Side chains at a nanobody interface with cysteine-rich repeat secretory protein 55

Our target was a Gnk2-homologous domain of cysteine-rich repeat secretory protein 55, from Arabidopsis thaliana.

Target sequence: DSIWQLCNTNSNISASSQVSKNIDSLLATLVSKTPSKGFKTTTSSSYNNKEKVYGLAQCRGDISNTDCSTCIQDAAKKIREVCQNQSDSRILYDFCFLRYSQENF

The site combined the target's N-terminal stretch, D1 to L6, with Q58 to R60 and R90 to F97. Its strands presented hydrophobic side chains such as W4, L92 and F97, alongside the charged R90, while loops supplied R60 and D94. The binder was a nanobody of 121 residues, which met this surface with all three of its binding loops, CDR1, CDR2 and CDR3.

Starting nanobody: QLQLVETGGGLVKPGGSLRLSCVVSGFTVSFRAMAWVRQAPGKELEWVSSIIDLLTVTYYEDSVKGRFTISTDNAKNTLYLQMSSLKPEDTAVYYCARLRNHGKVVYYDHWGQGTQVTVSS

The predicted pose of the binder on its target:
């Protein structure tokens, strides 16, 4: 696969922060929910709607649900490996796209 | 079948402007890294600019920064290069190309036929 990523270095967070935990929760939702329609947006936040993170996952419209699921799983793992300390991150695979941010987009 | 077709080249005086177009079929430009690459007479290929629309990033070679703008129109599946303040040194054949990144090896896997830009008084 051809992989391109952007980790916004103006969005630094610690790996132990609540924002980082909310990103992991958001990615789990995107992994489970994106394949059925090939597209999913979701949010994750703390109790009182704080530390909110917005996420989007998108697969190409011409691939199977199985290929979409595989792509999003790989992208979610990879984006946390390469953008571990950023809260505004994007990754693009041949078949799918994944993004999260603290800013609504 | 993948096709990249460049248009918009021509003869222009120094200080002038041109907009190059690259109409793409066979893939969606917003889902790919795309580039403009040029070759001046007797010179090697030179990367000019790249865009990855879904990542909202653009990149420019230093000598064209502030003068050239790369963009896409997703409804027309078209890549553009708006060139202004053109100089004789910009004279080249301009190619539209698709970029790939495998294991940090970046290369072009598809090319258009090119369009000639000549900047001369």
């Amino acid at each position: 696969d051809s992989i391109w990523q952007l980790c916004n270095t103006n969005s630094n967070i610690s790996a132990s922060s609540q924002v980082s935990k909310n990103i992991d929760s958001l990615l789990a939702t995107l992994v489970s929910k994106t394949p059925s329609k090939g597209f999913k947006t979701t949010t994750s936040s703390s109790y009182n709607n704080k530390e909110k993170v917005y996420g989007l996952a998108q697969c190409r419209g011409d691939i199977s649900n199985t290929d979409c699921s595989t792509c999003i799983q790989d992208a979610a793992k990879k984006i946390r490996e390469v953008c571990q300390n950023q809260s505004d991150s994007r990754i693009l695979y041949d078949f799918c796209f994944l993004r999260y941010s603290q800013e609504n987009f | 079948q993948l096709q990249l077709v460049e248009t918009g080249g021509g003869l222009v005086k120094p200080g002038g402007s041109l907009r190059l177009s690259c109409v793409v079929s066979g893939f969606t430009v917003s889902f790919r890294a795309m580039a403009w690459v040029r070759q001046a007479p007797g010179k090697e290929l030179e990367w000019v600019s790249s865009i990855i629309d879904l990542l909202t990033v653009t990149y420019y070679e230093d000598s064209v920064k502030g003068r050239f703008t790369i963009s896409t129109d997703n409804a027309k599946n078209t890549l553009y290069l708006q060139m202004s303040s053109l100089k004789p040194e910009d004279t080249a054949v301009y190619y539209c190309a698709r970029l790939r990144n495998h294991g940090k090896v970046v290369y072009y896997d598809h090319w258009g036929q090119g369009t000639q830009v000549t900047v001369s008084s």

Residues were numbered sequentially along each chain, without an antibody numbering scheme. Every structure and outcome here was computed, and none came from a binding measurement. Each trial made one or two substitutions in the working design, meaning the best nanobody so far, and was judged against it.

Trial 1. We began in CDR3 with H102R and K104G, and the modelled interaction got stronger. H102 had rested against target D1 and hydrogen-bonded to its backbone, whereas arginine only grazed D1 and S2. Position 104 had no lasting contact with the target as either lysine or glycine. The contacts therefore did not explain the gain. Both substitutions were carried forward.

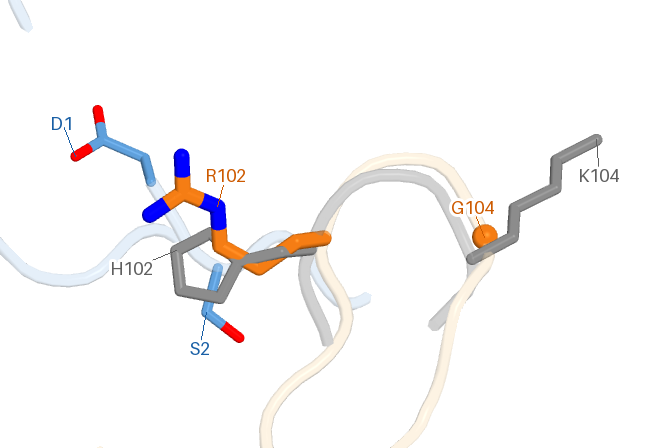
H102R and K104G with target D1 and S2, showing old side chains in gray, new ones in orange and target residues in blue. In every panel, a dashed line is a polar contact in that particular model; the text counts only contacts that most of the models share.

Trial 2. R32K in CDR1, together with L55Y in CDR2, made the modelled interaction far weaker. R32 had formed a salt bridge with target D94 and a hydrogen bond to its backbone, although it lay near the positive target R60. L55 had nestled against target W4, Q5, R90 and F97. The variant could not be placed reliably on the target. Tyrosine may have been too bulky for the leucine's space, but the two effects could not be separated.

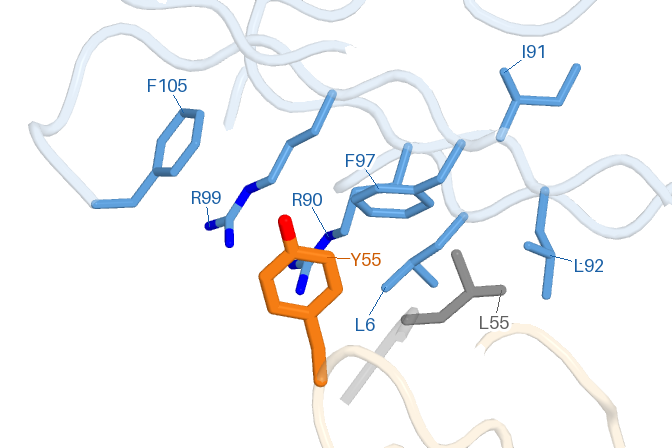
L55Y among target residues including L6, R90, L92 and F97.

Trial 3. With F31V in CDR1 and V106Y in CDR3, the modelled interaction became much weaker. F31 had spanned target Q58, R60, L92 and C96, and V106 had leaned on target W4. No dependable binding geometry emerged. Valine plausibly lacked the reach of the phenyl ring, while tyrosine may have crowded the tryptophan.

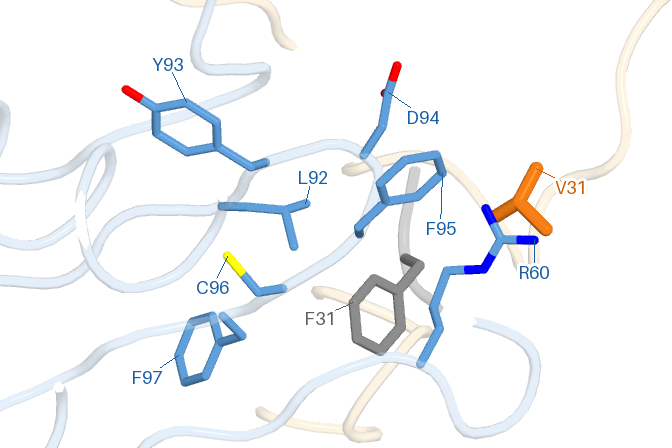
F31V beside target R60 and the stretch from L92 to F97.

Trial 4. A single CDR2 substitution, T56G, strengthened the modelled interaction. Threonine had hydrogen-bonded to target R90, which glycine hardly reached. In exchange, the backbone of binder L54 gained a hydrogen bond to R90, and binder F31 made contact with target F97. The backbone freedom of glycine may have let the loop settle more comfortably. G56 joined the working design.

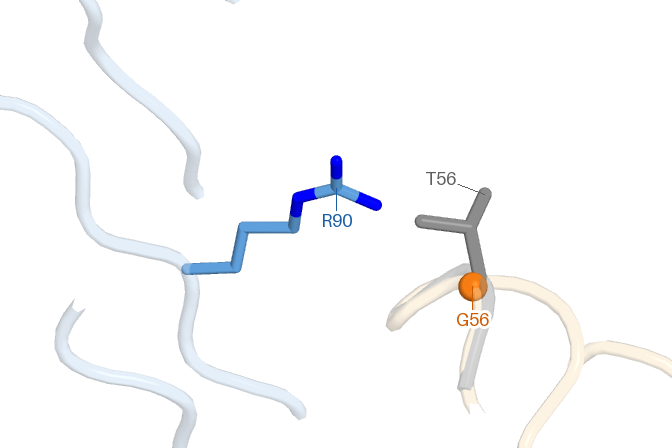
T56G next to target R90.

Trial 5. Next came L99F in CDR3, which left the modelled interaction far weaker. Both leucine and phenylalanine lay against target W4, and the only contact lost was the packing of binder R32 against target D94. That hardly accounted for so large an effect. Perhaps the bigger, rigid ring fitted poorly beside the tryptophan and displaced its neighbours.

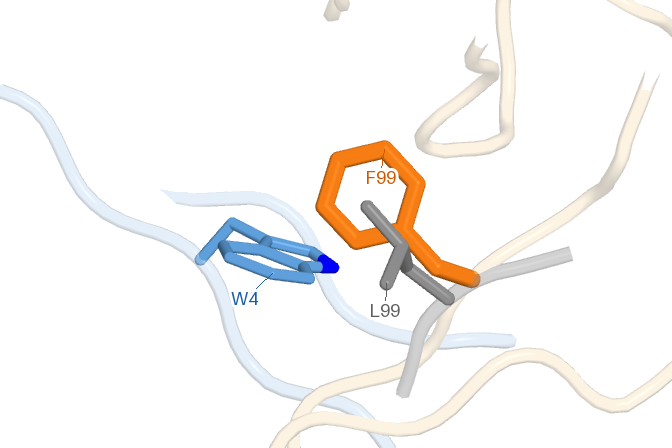
L99F alongside target W4.

Trial 6. N101S, also in CDR3, weakened the modelled interaction sharply. N101 had touched target W4 and made three hydrogen bonds: from its backbone to target S2, and from both its backbone and its side chain to the backbone of target I3. Serine kept the S2 and W4 contacts but lost both bonds to I3, probably because it was too short to secure that pairing. Binder R32 also lost its hydrogen bond to the backbone of target D94.

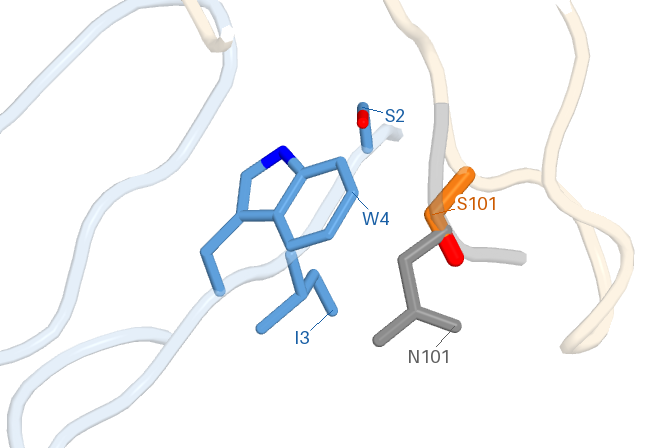
N101S with target S2, I3 and W4.

Trial 7. When CDR3 received R100H and R102Y, the modelled interaction got much weaker. Histidine preserved the packing against target S2 but lost the salt bridge to target D94, as one might expect of a shorter, mostly neutral side chain. Y102 found no stable partner. Elsewhere, binder R32 lost contacts around target R60 and D94, while binder F31 and L54 gained packing on target F95 and L92, respectively. The missing salt bridge was a likely cause, though it was not tested alone.

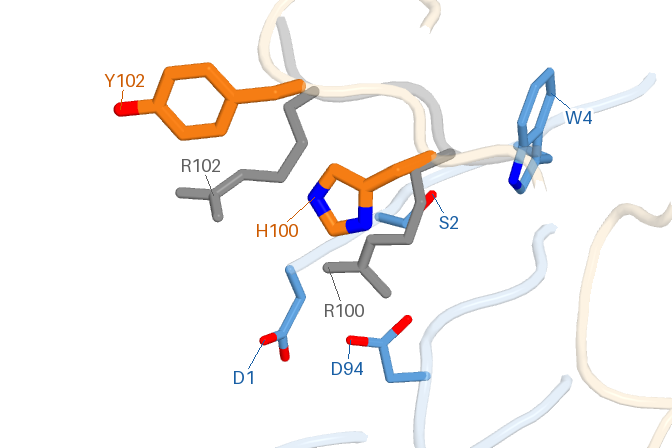
R100H and R102Y with target D1, S2, W4 and D94.

Trial 8. The CDR1 pair F31E and A33W gave a far weaker modelled interaction. F31 had covered target Q58, R60, L92, C96 and F97, and the small A33 had sat directly against target W4. The variant had no trustworthy placement. Burying a carboxylate in a partly hydrophobic patch could have been costly, as could forcing a tryptophan into the room taken by a methyl group.

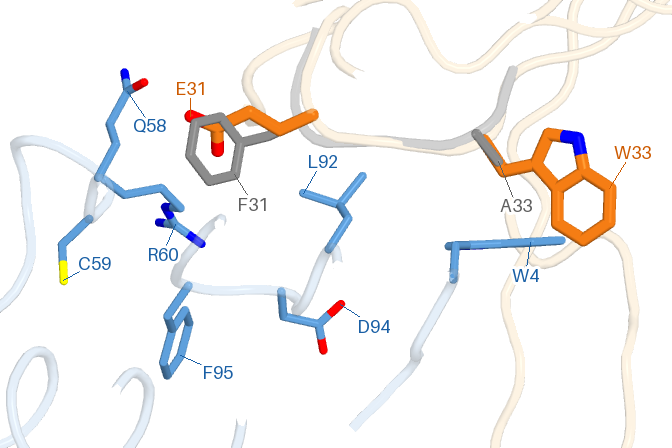
F31E and A33W amid target residues including W4, Q58, R60 and L92.

Trial 9. In CDR2, I52V made the modelled interaction weaker. Valine still touched target W4, as isoleucine had, but the backbone of binder L54 lost its hydrogen bond to target R90. Removing just one carbon may have loosened the fit enough to shift the loop.

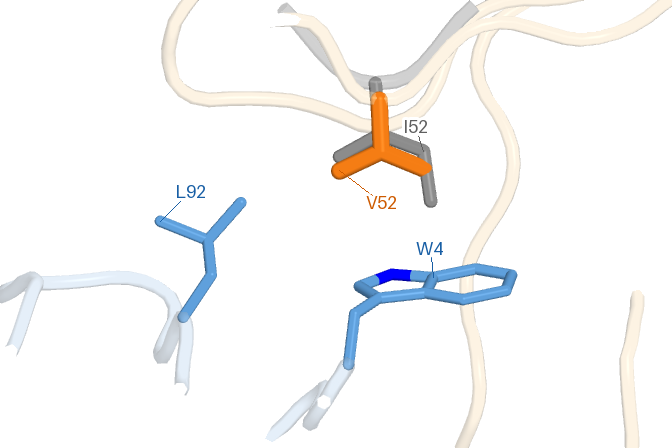
I52V near target W4 and L92.

Trial 10. Combining F31Y in CDR1 with R102L in CDR3 greatly weakened the modelled interaction. F31 had been surrounded by target residues, including R60, L92 and C96, whereas R102 had only brushed target D1 and S2. The prediction settled on no reliable complex. The added hydroxyl at the more enclosed position was the likelier problem, although the paired change left that open.

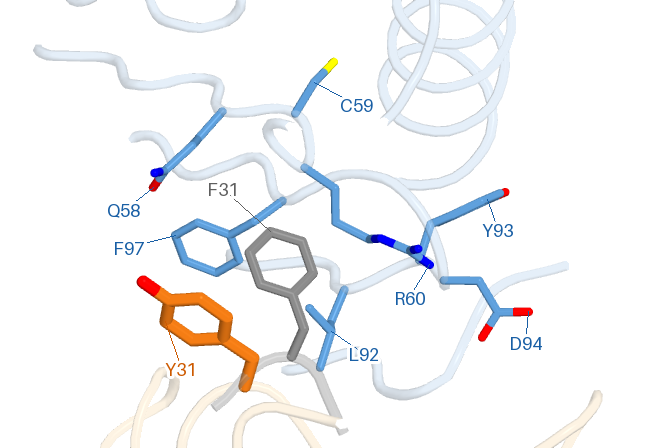
F31Y with target residues including Q58, R60, L92 and F97.

Trial 11. I52L in CDR2 came with N101V in CDR3, and the modelled interaction was much weaker. Both original residues had touched target W4, and N101 had also bonded to target S2 and I3. The new contacts were unknown because the variant's position was uncertain. Valine could offer no side-chain hydrogen bond, and leucine's different branching may have altered the fit against W4.

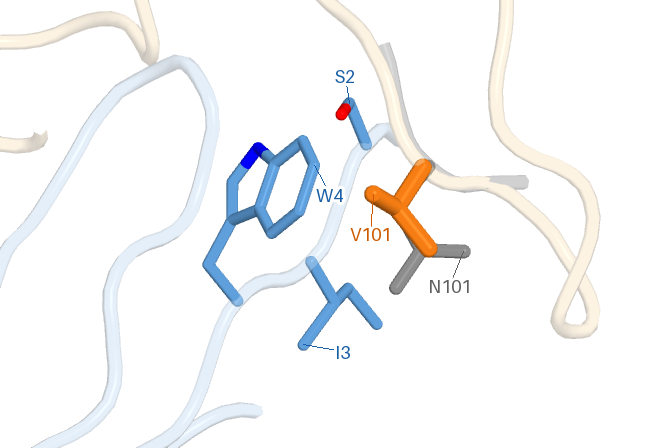
N101V beside target S2, I3 and W4.

Trial 12. On its own, the CDR3 substitution N101T yielded a weaker modelled interaction. Like serine, threonine kept the backbone bond to target S2 and the contact with target W4, while giving up both bonds to target I3. It also packed against S2, which may have been why it cost less than serine had. Neither small hydroxyl side chain reproduced what the asparagine amide did.

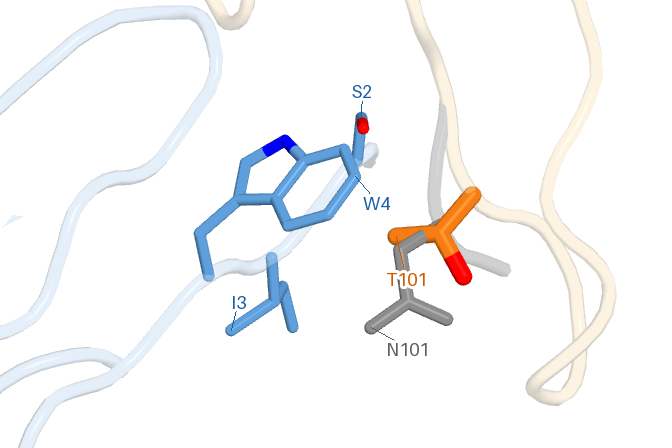
N101T and target residues S2 to W4.

Trial 13. After L54Y in CDR2 and N101W in CDR3, the modelled interaction became far weaker. L54 had lain against target F97, with its backbone bonded to target R90, while N101 had held the target's N-terminal stretch. No convincing arrangement was found for the variant. Either large ring could have crowded the interface and pulled hydrogen-bonding partners apart.

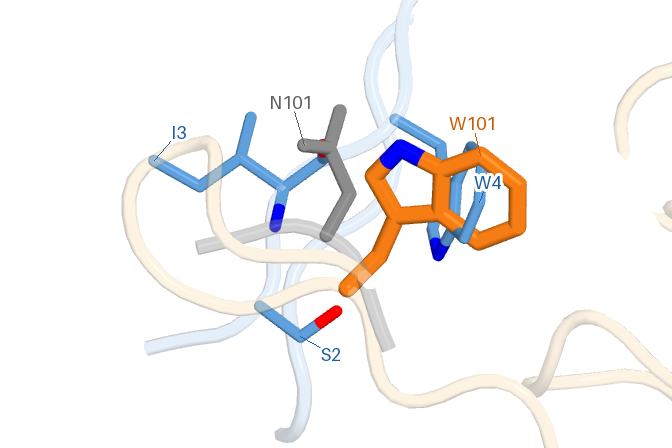
N101W shown with target S2, I3 and W4.

Trial 14. Pairing L55E in CDR2 with N101W in CDR3 weakened the modelled interaction severely. L55 had packed against target W4, Q5 and R90, and N101 had engaged target S2 to W4. The variant's binding geometry was unresolved. Glutamate might seem a natural partner for R90, but it replaced hydrophobic packing with a charge. Because N101W was present too, its own cost remained unknown.

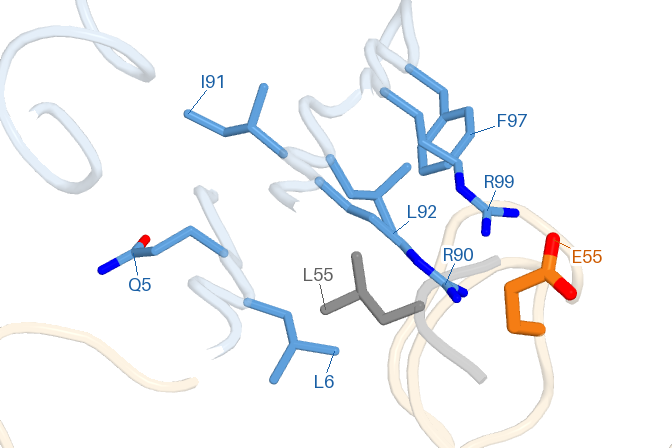
L55E among target residues including Q5, L6, R90 and F97.

Trial 15. L54V in CDR2 and R100H in CDR3 produced a much weaker modelled interaction. L54 had reached target F97, and R100 had formed the salt bridge to target D94. This variant could not be positioned with any certainty either. Both side chains became shorter, and the loss of charge at position 100 may have mattered, as in trial 7.

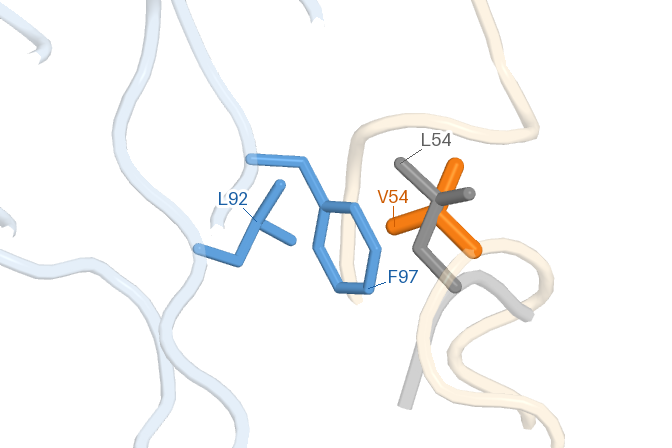
L54V next to target L92 and F97.

Trial 16. With L54E in CDR2 and N101K in CDR3, the modelled interaction got far weaker. Glutamate touched target L92 and F97 but lacked the leucine's backbone bond to target R90. Lysine kept most of the asparagine's contacts, including a side-chain bond to target I3, yet lost the backbone-to-backbone bond with that residue. The lost bonds and a charge placed against hydrophobic residues could each have contributed.

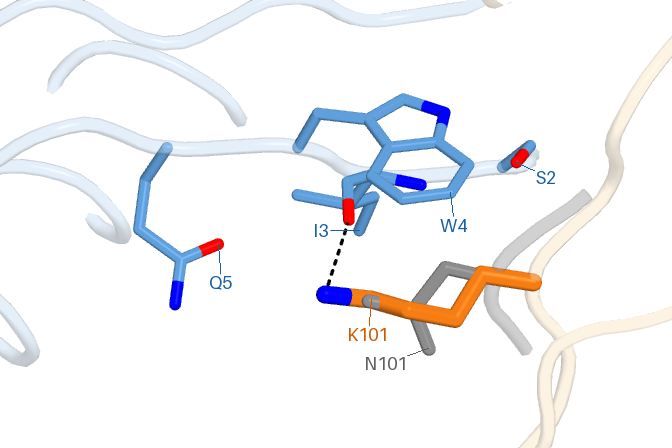
N101K with target S2, I3, W4 and Q5.

Trial 17. R32S in CDR1 came with R102I in CDR3, and the modelled interaction grew stronger. Serine only skimmed target L92, giving up the arginine's salt bridge, hydrogen bond and packing with target D94. It also removed a positive charge from beside target R60. Isoleucine packed against target S2, which R102 had scarcely touched. Less repulsion, better packing or both may have outweighed the losses. Both substitutions entered the working design.

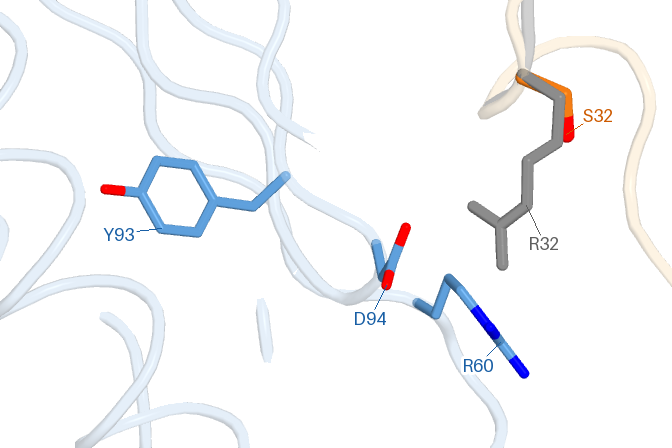
R32S near target R60, Y93 and D94.

Trial 18. The neighbouring CDR3 substitutions R100M and N101L left the modelled interaction much weaker. Methionine stayed against target S2 but could not form the salt bridge to target D94. Leucine kept both backbone hydrogen bonds and the contact with target W4, but lost the side-chain bond to target I3. Binder V106 also came away from W4. Similar shapes without the polar groups were apparently not enough.

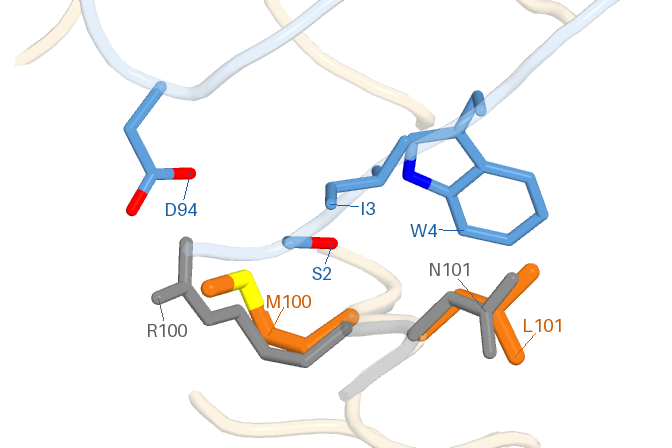
R100M and N101L with target S2, I3, W4 and D94.

Trial 19. L55S in CDR2 made the modelled interaction far weaker. Leucine had fitted against target W4, Q5 and R90, with its backbone bonded to R90, and with serine no reliable complex was predicted. As this substitution stood alone, it pointed directly to the importance of L55, probably as a hydrophobic filler that a small polar residue could not replace.

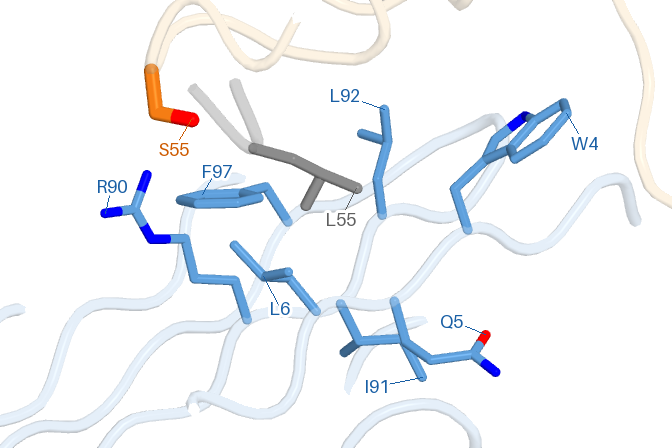
L55S amid target residues including W4, Q5, R90 and F97.

The best design overall was the one from trial 17. It carried R32S, T56G, H102I and K104G relative to the start, and its modelled interaction was far stronger, with a confidently predicted interface.

Final nanobody: QLQLVETGGGLVKPGGSLRLSCVVSGFTVSFSAMAWVRQAPGKELEWVSSIIDLLGVTYYEDSVKGRFTISTDNAKNTLYLQMSSLKPEDTAVYYCARLRNIGGVVYYDHWGQGTQVTVSS

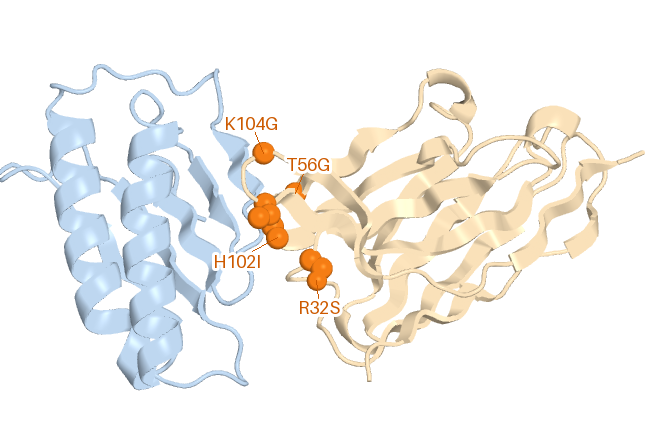
The whole final complex, with the target in pale blue, the binder in pale orange and side chains that differ from the start as orange spheres.

So what did this target want from a binder? The predictions favored compact, nonpolar side chains around target W4, supplied by binder A33, I52, L55, L99 and V106. Single substitutions supported leucine at 55 and 99 and isoleucine at 52. Nearby, binder F31 covered the patch around target L92 and C96, and binder L54 met target F97, although these two were only ever changed in paired substitutions.

Among polar contacts, the predictions favored asparagine at binder position 101, bonded to the backbone of target I3, and, on evidence from pairs, arginine at 100 opposite target D94. They also favored glycine at binder position 56, and the combination of a small neutral residue at 32 with isoleucine at 102. Glycine at 104 was retained without a clear role of its own.

The changes to avoid, by these predictions, were adding aromatic bulk around target W4, shrinking the binder's hydrophobic contact residues or making them polar, and removing the amide at 101 or, probably, the positive charge at 100.